Designing a nanobody against ribosomal RNA large subunit methyltransferase E

A phenylalanine on a helix is the only aromatic residue at this site, among acidic, polar and aliphatic neighbours. The target is ribosomal RNA large subunit methyltransferase E from an uncultured marine bacterium. All complexes here are modelled, and the binding outcomes drawn from them are predictions, not measurements.

Target sequence: MKKIKGVHFIKGDINKLADRSQIYAKMNKADLVLSDIAPNISGIEDVDQANFVEILESILSICSDLLKINGVLVMKFFIGSSYDFSRGKLKQSFSKVATYKPDSSRRSSNEVFFVCNGYKD

Starting nanobody: QVKLEESGGGLVQAGRSLRLSCAASEHISNFAVMGWFRQAPGKERESVAVIAISSVYTSYADSVKGRFTISRDNAKKTLYLQMNSLKPEDTAVYYCAATTPDDPVKVSWGQGTQVTVSS

Here is the predicted structure of the unmutated complex.
């Protein structure tokens, strides 16, 4: 993966986020954080929706270490019963929150991306 | 290995209240998601109330909104379900459920506690 100045990528298994927290605290802050973390699905809808919010909370905690004031977060998310709560939570940390659905999908999909501008701290 | 143990079930008159407890083998902050499910005879197990532990996001089934409240006590390692204004339709075996951040697809279940609401 090509390293891009001013950008932090958060990739990989959600199960390993806690192990990386001490590393993140020592890193320089960036103008952009990109999260490609996808939740594992239990198949129980309400559990999966609640877990999506837990993942969002973890990513916000990482942003406090990795993202500059006025920086941008782009993160994967999924439409469902937790969507409004999650968007509201992001608005507490960012001045603007937009939702984009990728055009590349030819099938019905609940995958979206939050694009969050103006990180407040 | 997560262990969950429900208590507080029983026979109760319609319109009354009951509080279920779920004792966990670990501190509540170690879980990602916890919740209450129920299963009436001949029916599928259904979600009643779920809480995301860190974010405090909660979700309730439409049939229990305004009557049931999920809560926890971290010091006691206990999840609660306060059930007010009980109806005969609430009669079921109630199960506690939890996931951990390390393996959020593996839902751990308690043994269940019977709640019977008489008219």
């Amino acid at each position: 993966m090509k390293k891009i100045k001013g950008v932090h990528f958060i990739k990989g298994d959600i199960n390993k986020l806690a192990d990386r927290s001490q590393i993140y605290a020592k890193m320089n802050k960036a103008d952009l954080v990109l999260s490609d973390i996808a939740p594992n699905i239990s198949g129980i809808e309400d559990v999966d929706q609640a877990n999506f919010v837990e993942i969002l909370e973890s990513i916000l905690s990482i942003c406090s270490d990795l993202l500059k004031i006025n920086g941008v977060l782009v993160m994967k998310f999924f439409i469902g019963s937790s969507y409004d709560f999650s968007r509201g939570k992001l608005k507490q940390s960012f001045s603007k929150v937009a939702t984009y659905k990728p055009d590349s999908s030819r099938r019905s999909s609940n995958e979206v991306f939050f694009v969050c501008n103006g990180y407040k701290d | 290995q997560v262990k969950l143990e429900e208590s507080g079930g029983g026979l109760v008159q319609a319109g009354r209240s009951l509080r279920l407890s779920c004792a966990a083998s670990e501190h509540i902050s170690n879980f990602a998601v916890m919740g209450w499910f129920r299963q009436a005879p001949g029916k599928e197990r259904e979600s009643v109330a779920v809480i995301a532990i860190s974010s405090v996001y909660t979700s309730y089934a439409d049939s229990v909104k305004g009557r049931f409240t999920i809560s926890r006590d971290n010091a006691k390692k206990t999840l609660y379900l306060q059930m007010n204004s009980l109806k005969p339709e609430d009669t079921a075996v109630y199960y506690c459920a939890a996931t951990t951040p390390d393996d959020p697809v593996k839902v751990s279940w308690g043994q269940g506690t019977q709640v019977t609401v008489s008219s």

Numbering is sequential along each chain. Every swap is made in the binder, on the best design so far, called the current lead.

Does V33N+S54G+Y57E weaken or strengthen association with the target?

Result: It is predicted to weaken it. Neither the start nor this variant, altered in the binding loops CDR1 and CDR2, is placed reliably on the target, so contacts offer no explanation.

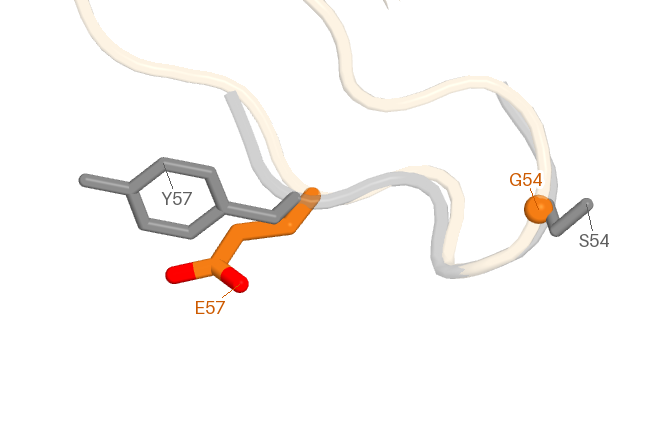
Y57E and S54G, with the old binder laid onto the new pose, old side chains gray and new ones orange; target residues, blue in other close-ups, are too distant to appear. The close-ups each come from a single predicted structure, whose polar contacts are dashed; the description keeps to bonds found in a majority of the models.

Does S54Y affect binding?

Result: It doesn't appear to in the prediction. With either a small serine or an aromatic ring at this CDR2 position, the binder's placement remains uncertain.

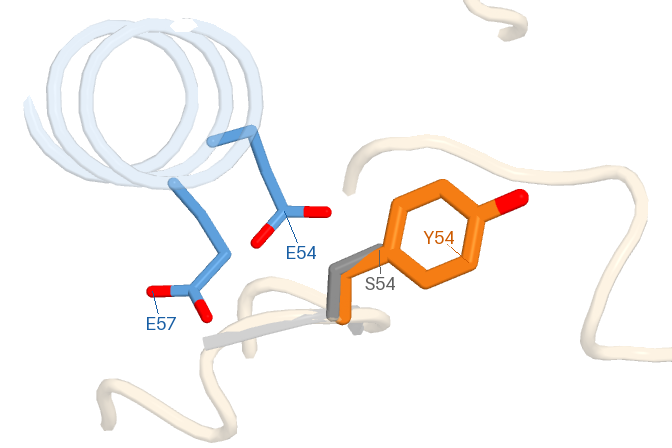
S54Y with target Glu54 and Glu57.

In which direction, if any, does D102T move binding?

Result: No change is predicted. In CDR3, Thr102 makes a backbone hydrogen bond to target Asn15, but the start remains the current lead.

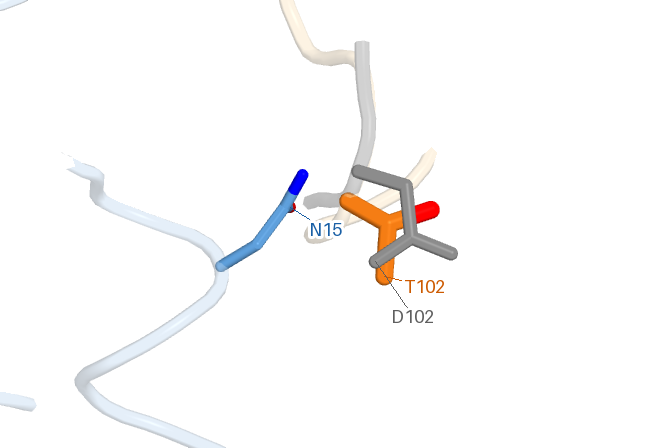
D102T with target Asn15.

Should A32V bind worse than the current lead?

Result: Yes, it is expected to. The swap enlarges a CDR1 side chain, but neither model is reliable enough to show why that hurts.

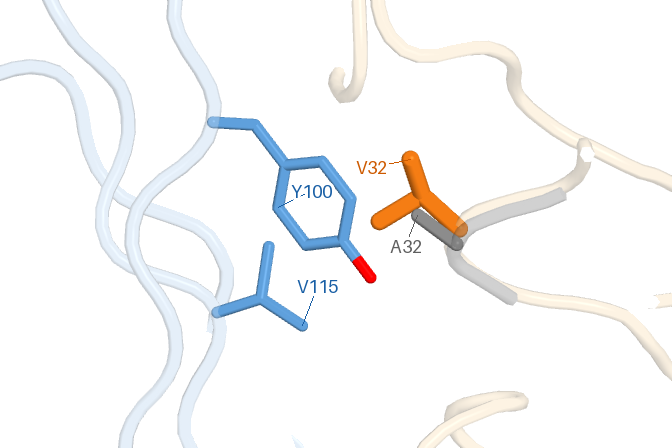
A32V, the old binder laid onto the new pose, with target Tyr100 and Val115.

Does V56T weaken or strengthen the association?

Result: It is predicted to strengthen it, and is carried forward. The binder now has a credible placement. Thr56 in CDR2 trades a methyl for a hydroxyl and only grazes target Phe85, which hardly explains the gain.

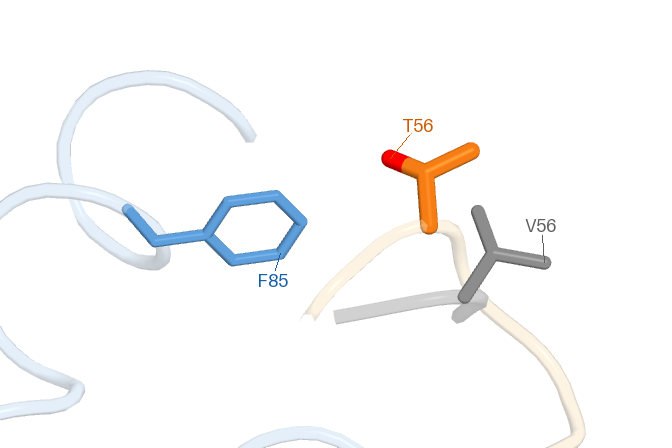
V56T with target Phe85.

Does V50I affect binding?

Result: It seems to: predicted binding weakens greatly. Val50 in CDR2 rests against target Asp46, whereas with isoleucine the binder's placement becomes uncertain. There may be no room for an extra carbon.

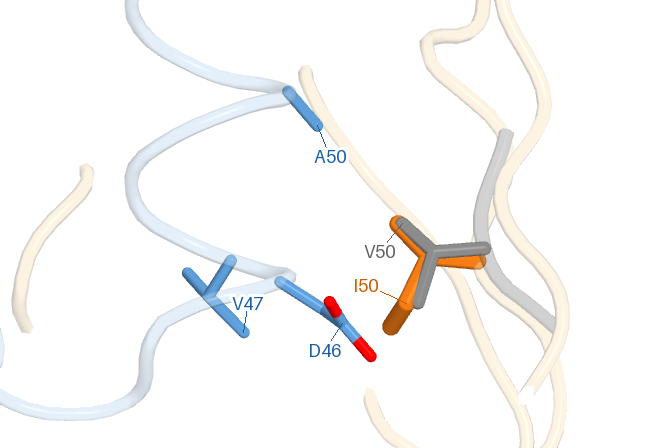
V50I with target Asp46, Val47 and Ala50.

Which way, if either, does V105P shift binding?

Result: Neither way in the prediction, so valine stays. Val105 in CDR3 lies against target loop residues Asn40, Ile41 and Ser42, and proline loses Ile41. Binder Ser55 gains a backbone hydrogen bond to target Glu54 while binder Ala52 leaves target Val53, so the changes may cancel.

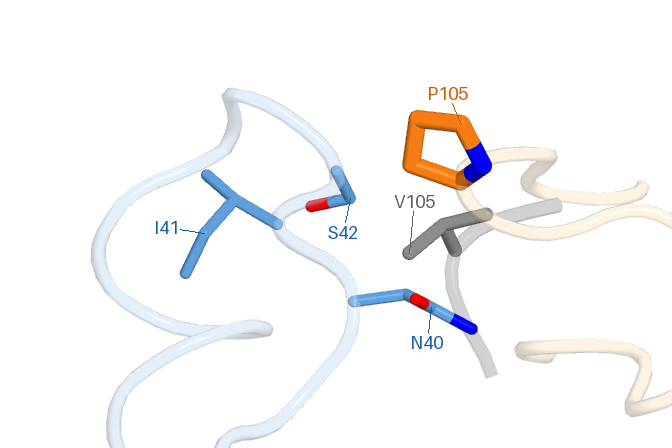
V105P with target Asn40, Ile41 and Ser42.

Should P101K bind worse than the current lead?

Result: No, it is predicted to bind far better, and becomes the current lead. Pro101 in CDR3 only brushes target Asn15, whereas the long, positive Lys101 forms a salt bridge with target Glu54. This charge pairing probably drives the gain. Binder Pro104 also gains a backbone hydrogen bond to target Asn51, though framework Phe37 loses its packing against target Val47.

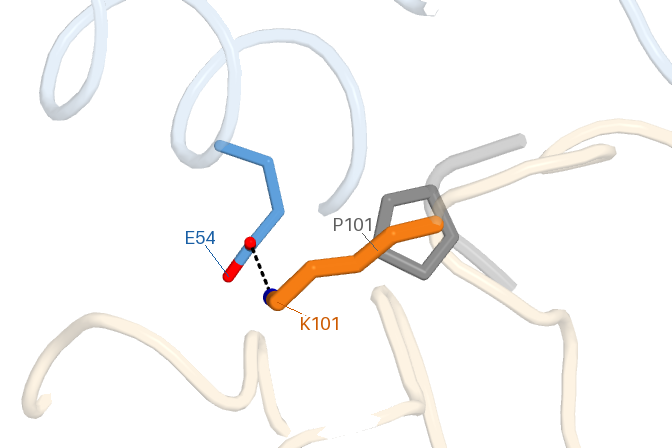
P101K with target Glu54.

With binder Lys101 in place, does V105P weaken or strengthen the association?

Result: It is predicted to weaken it. Of valine's target loop partners, proline keeps only Asn40. The binder loses the Lys101 salt bridge and the Pro104 hydrogen bond, and its Asp103 nears the similarly charged target Asp13. A stiffer backbone may be pulling CDR3 out of position.

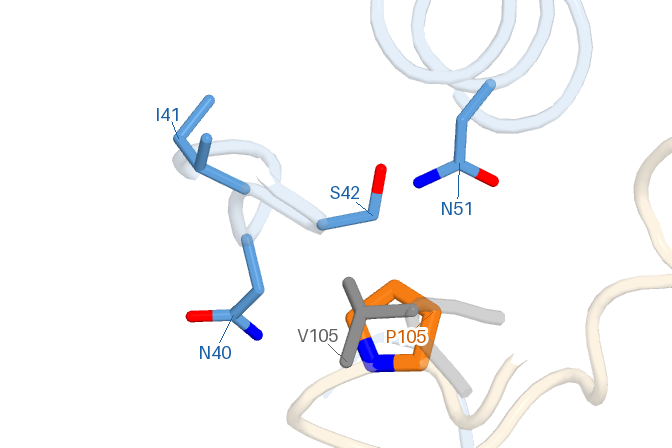
V105P with target Asn40, Ile41, Ser42 and Asn51.

Does P104R affect binding?

Result: It doesn't appear to in the model, and is not kept. Binder Pro104 contacts target Asn15 and Asn51; arginine hydrogen bonds to both and forms a salt bridge with target Glu54. Binder Lys101 loses its own bridge there, so one charge pair may simply replace another.

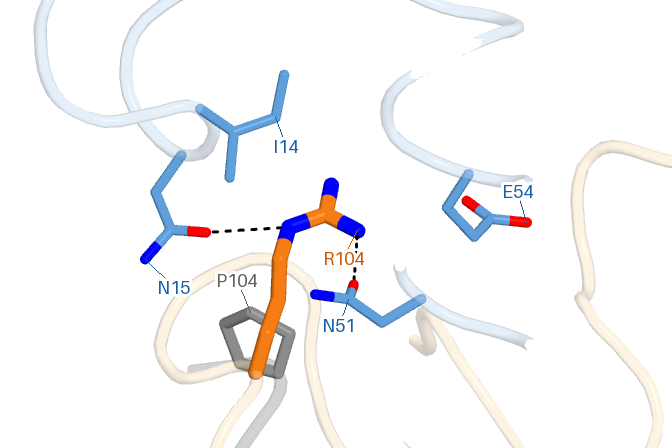
P104R with target Ile14, Asn15, Asn51 and Glu54.

In which direction, if any, does S54G+P104R+V105P move binding?

Result: Upward: predicted binding improves, and all three swaps are carried forward. Binder Gly54 gives up serine's hydrogen bonds to target Glu54. Binder Arg104 pairs with that glutamate and hydrogen bonds to target Asn15, Asn51 and the Ile14 backbone, while binder Pro105 retains valine's loop contacts. This time binder Lys101 keeps its salt bridge, and binder Ser55 gains a hydrogen bond to target Glu57.

Removing the serine may free the glutamate for both positive side chains, but no single swap can take the credit.

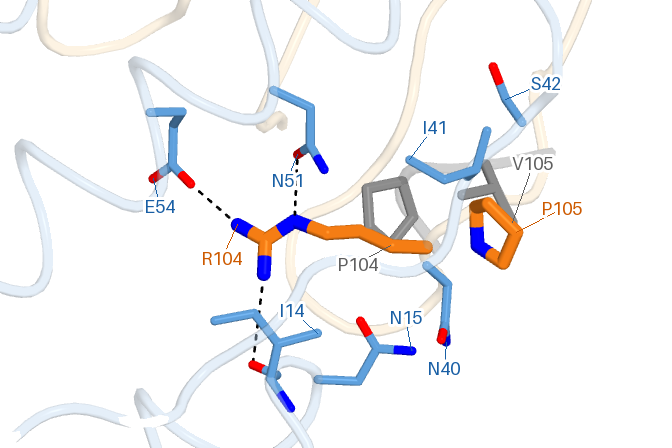
P104R and V105P with target Ile14, Asn15, Asn40 to Ser42, Asn51 and Glu54.

Should V107N bind worse than the current lead?

Result: Yes, it is predicted to. Val107 in CDR3 sits against target Ile44, which asparagine only skims. A polar amide is probably a poor partner for that hydrophobic side chain.

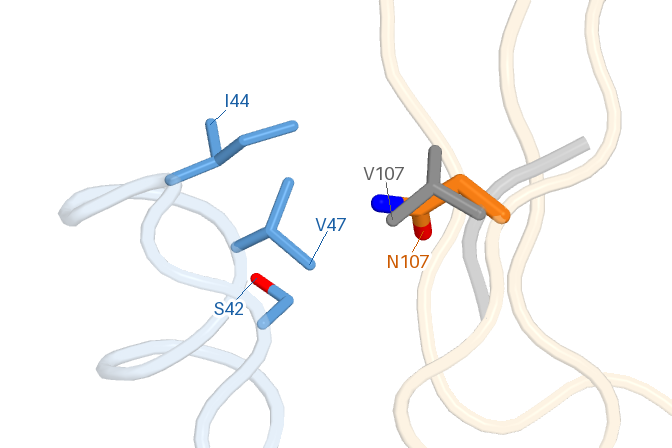
V107N with target Ser42, Ile44 and Val47.

Does R104G weaken or strengthen the association?

Result: It weakens it greatly in the prediction. Glycine loses arginine's salt bridge and hydrogen bonds, scarcely reaching target Asn15 and Asn40. New CDR2 backbone hydrogen bonds to target Glu54 apparently cannot compensate.

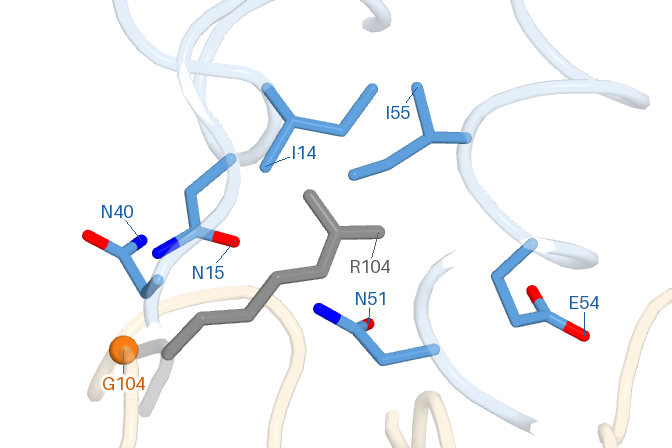
R104G with target Ile14, Asn15, Asn40, Asn51 and Glu54.

Does A32R+A52K+D102Y affect binding?

Result: It seems to: predicted binding falls sharply. Binder Ala32 fits against target Glu54, and binder Ala52 against target Ala50 and Val53. Both replacements form salt bridges with Glu54, while binder Tyr102 loses aspartate's faint contact with target Asn15. Binder Val33, Phe37 and Val50 lose their packing against target Asn51, Val47 and Asp46, respectively. Added bulk may pry the surfaces apart, though no one swap can be blamed.

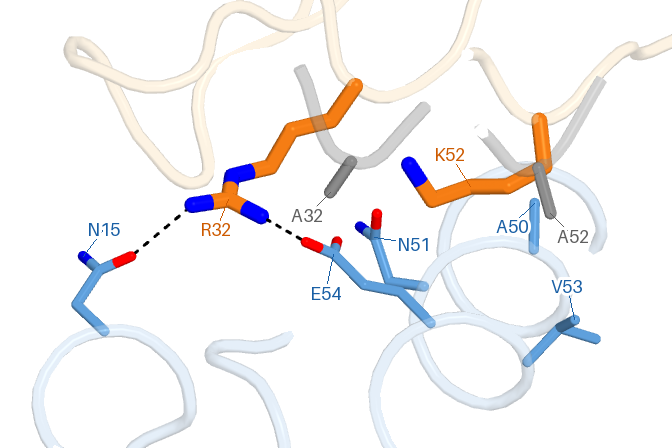
A52K and A32R with target Asn15, Ala50, Asn51, Val53 and Glu54.

Which way, if either, does R104Y shift binding?

Result: Downward: predicted binding deteriorates. Tyrosine finds other target partners, including Asn40, Ser42, Val47 and Asp48, but loses arginine's hold on Ile14 and Glu54. The new contacts may explain why it costs less than glycine.

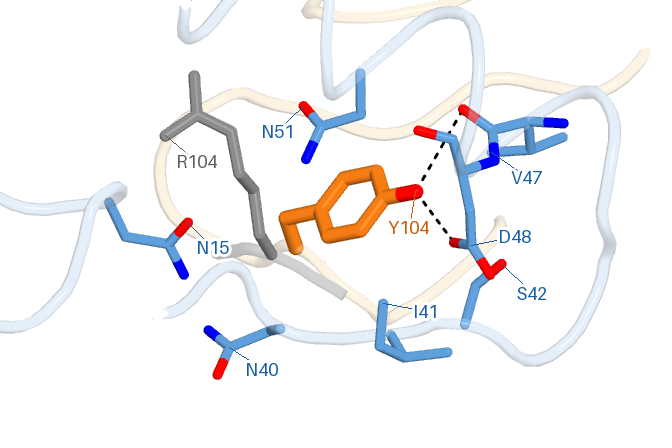
R104Y with target Asn15, Asn40, Ser42, Val47, Asp48 and Asn51.

Should K101T bind worse than the current lead?

Result: Yes, far worse in the prediction. Short, neutral threonine makes a backbone hydrogen bond to target Asn15 but cannot replace lysine's salt bridge with target Glu54. Binder Arg104 also loses contacts with target Ile14 and Asn15. As with proline here, the missing charge and reach seem to matter.

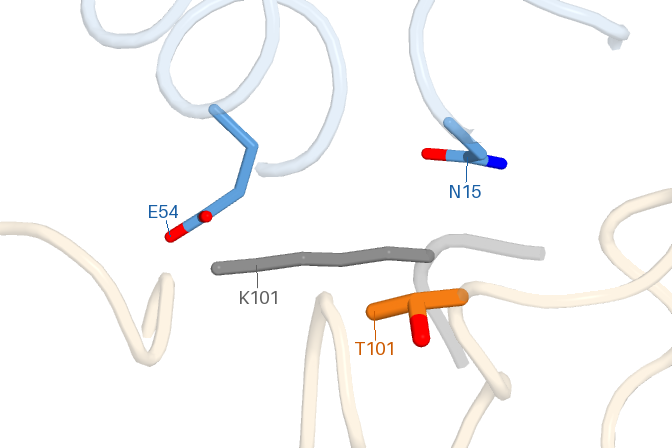
K101T with target Asn15 and Glu54.

The best design overall is S54G+V56T+P101K+P104R+V105P. It has a confidently modelled interface and is predicted to bind far better than the start.

Final sequence: QVKLEESGGGLVQAGRSLRLSCAASEHISNFAVMGWFRQAPGKERESVAVIAIGSTYTSYADSVKGRFTISRDNAKKTLYLQMNSLKPEDTAVYYCAATTKDDRPKVSWGQGTQVTVSS

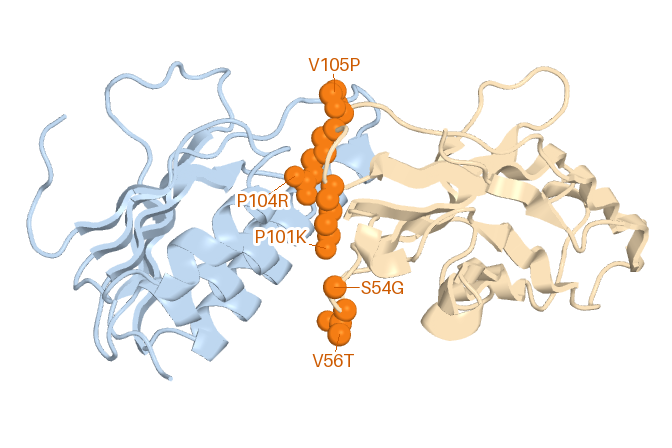
The final complex, target pale blue and binder pale orange, with side chains that differ from the start as orange spheres.

The predictions favor long, positive side chains at binder positions 101 and 104, both reaching target Glu54, with Arg104 also bonding to target Ile14, Asn15 and Asn51. This arrangement comes with binder Gly54 and Pro105; neither P104R nor V105P is predicted to help alone. Threonine is favored over valine at binder position 56, for unclear reasons.

Around the charge pairs, the models favor a close, largely hydrophobic fit: binder Val50 against target Asp46, and binder Val107, with framework Phe37 and Trp109, against target Ile44. Binder Val33 covers target Val47, Ala50 and Asn51, and binder Tyr57 meets target Val53 and Phe85. The predictions argue against isoleucine at binder position 50, asparagine at 107, removing either positive charge from the finished interface, and adding bulk at 32, 52 and 102 together, even when that brings new salt bridges.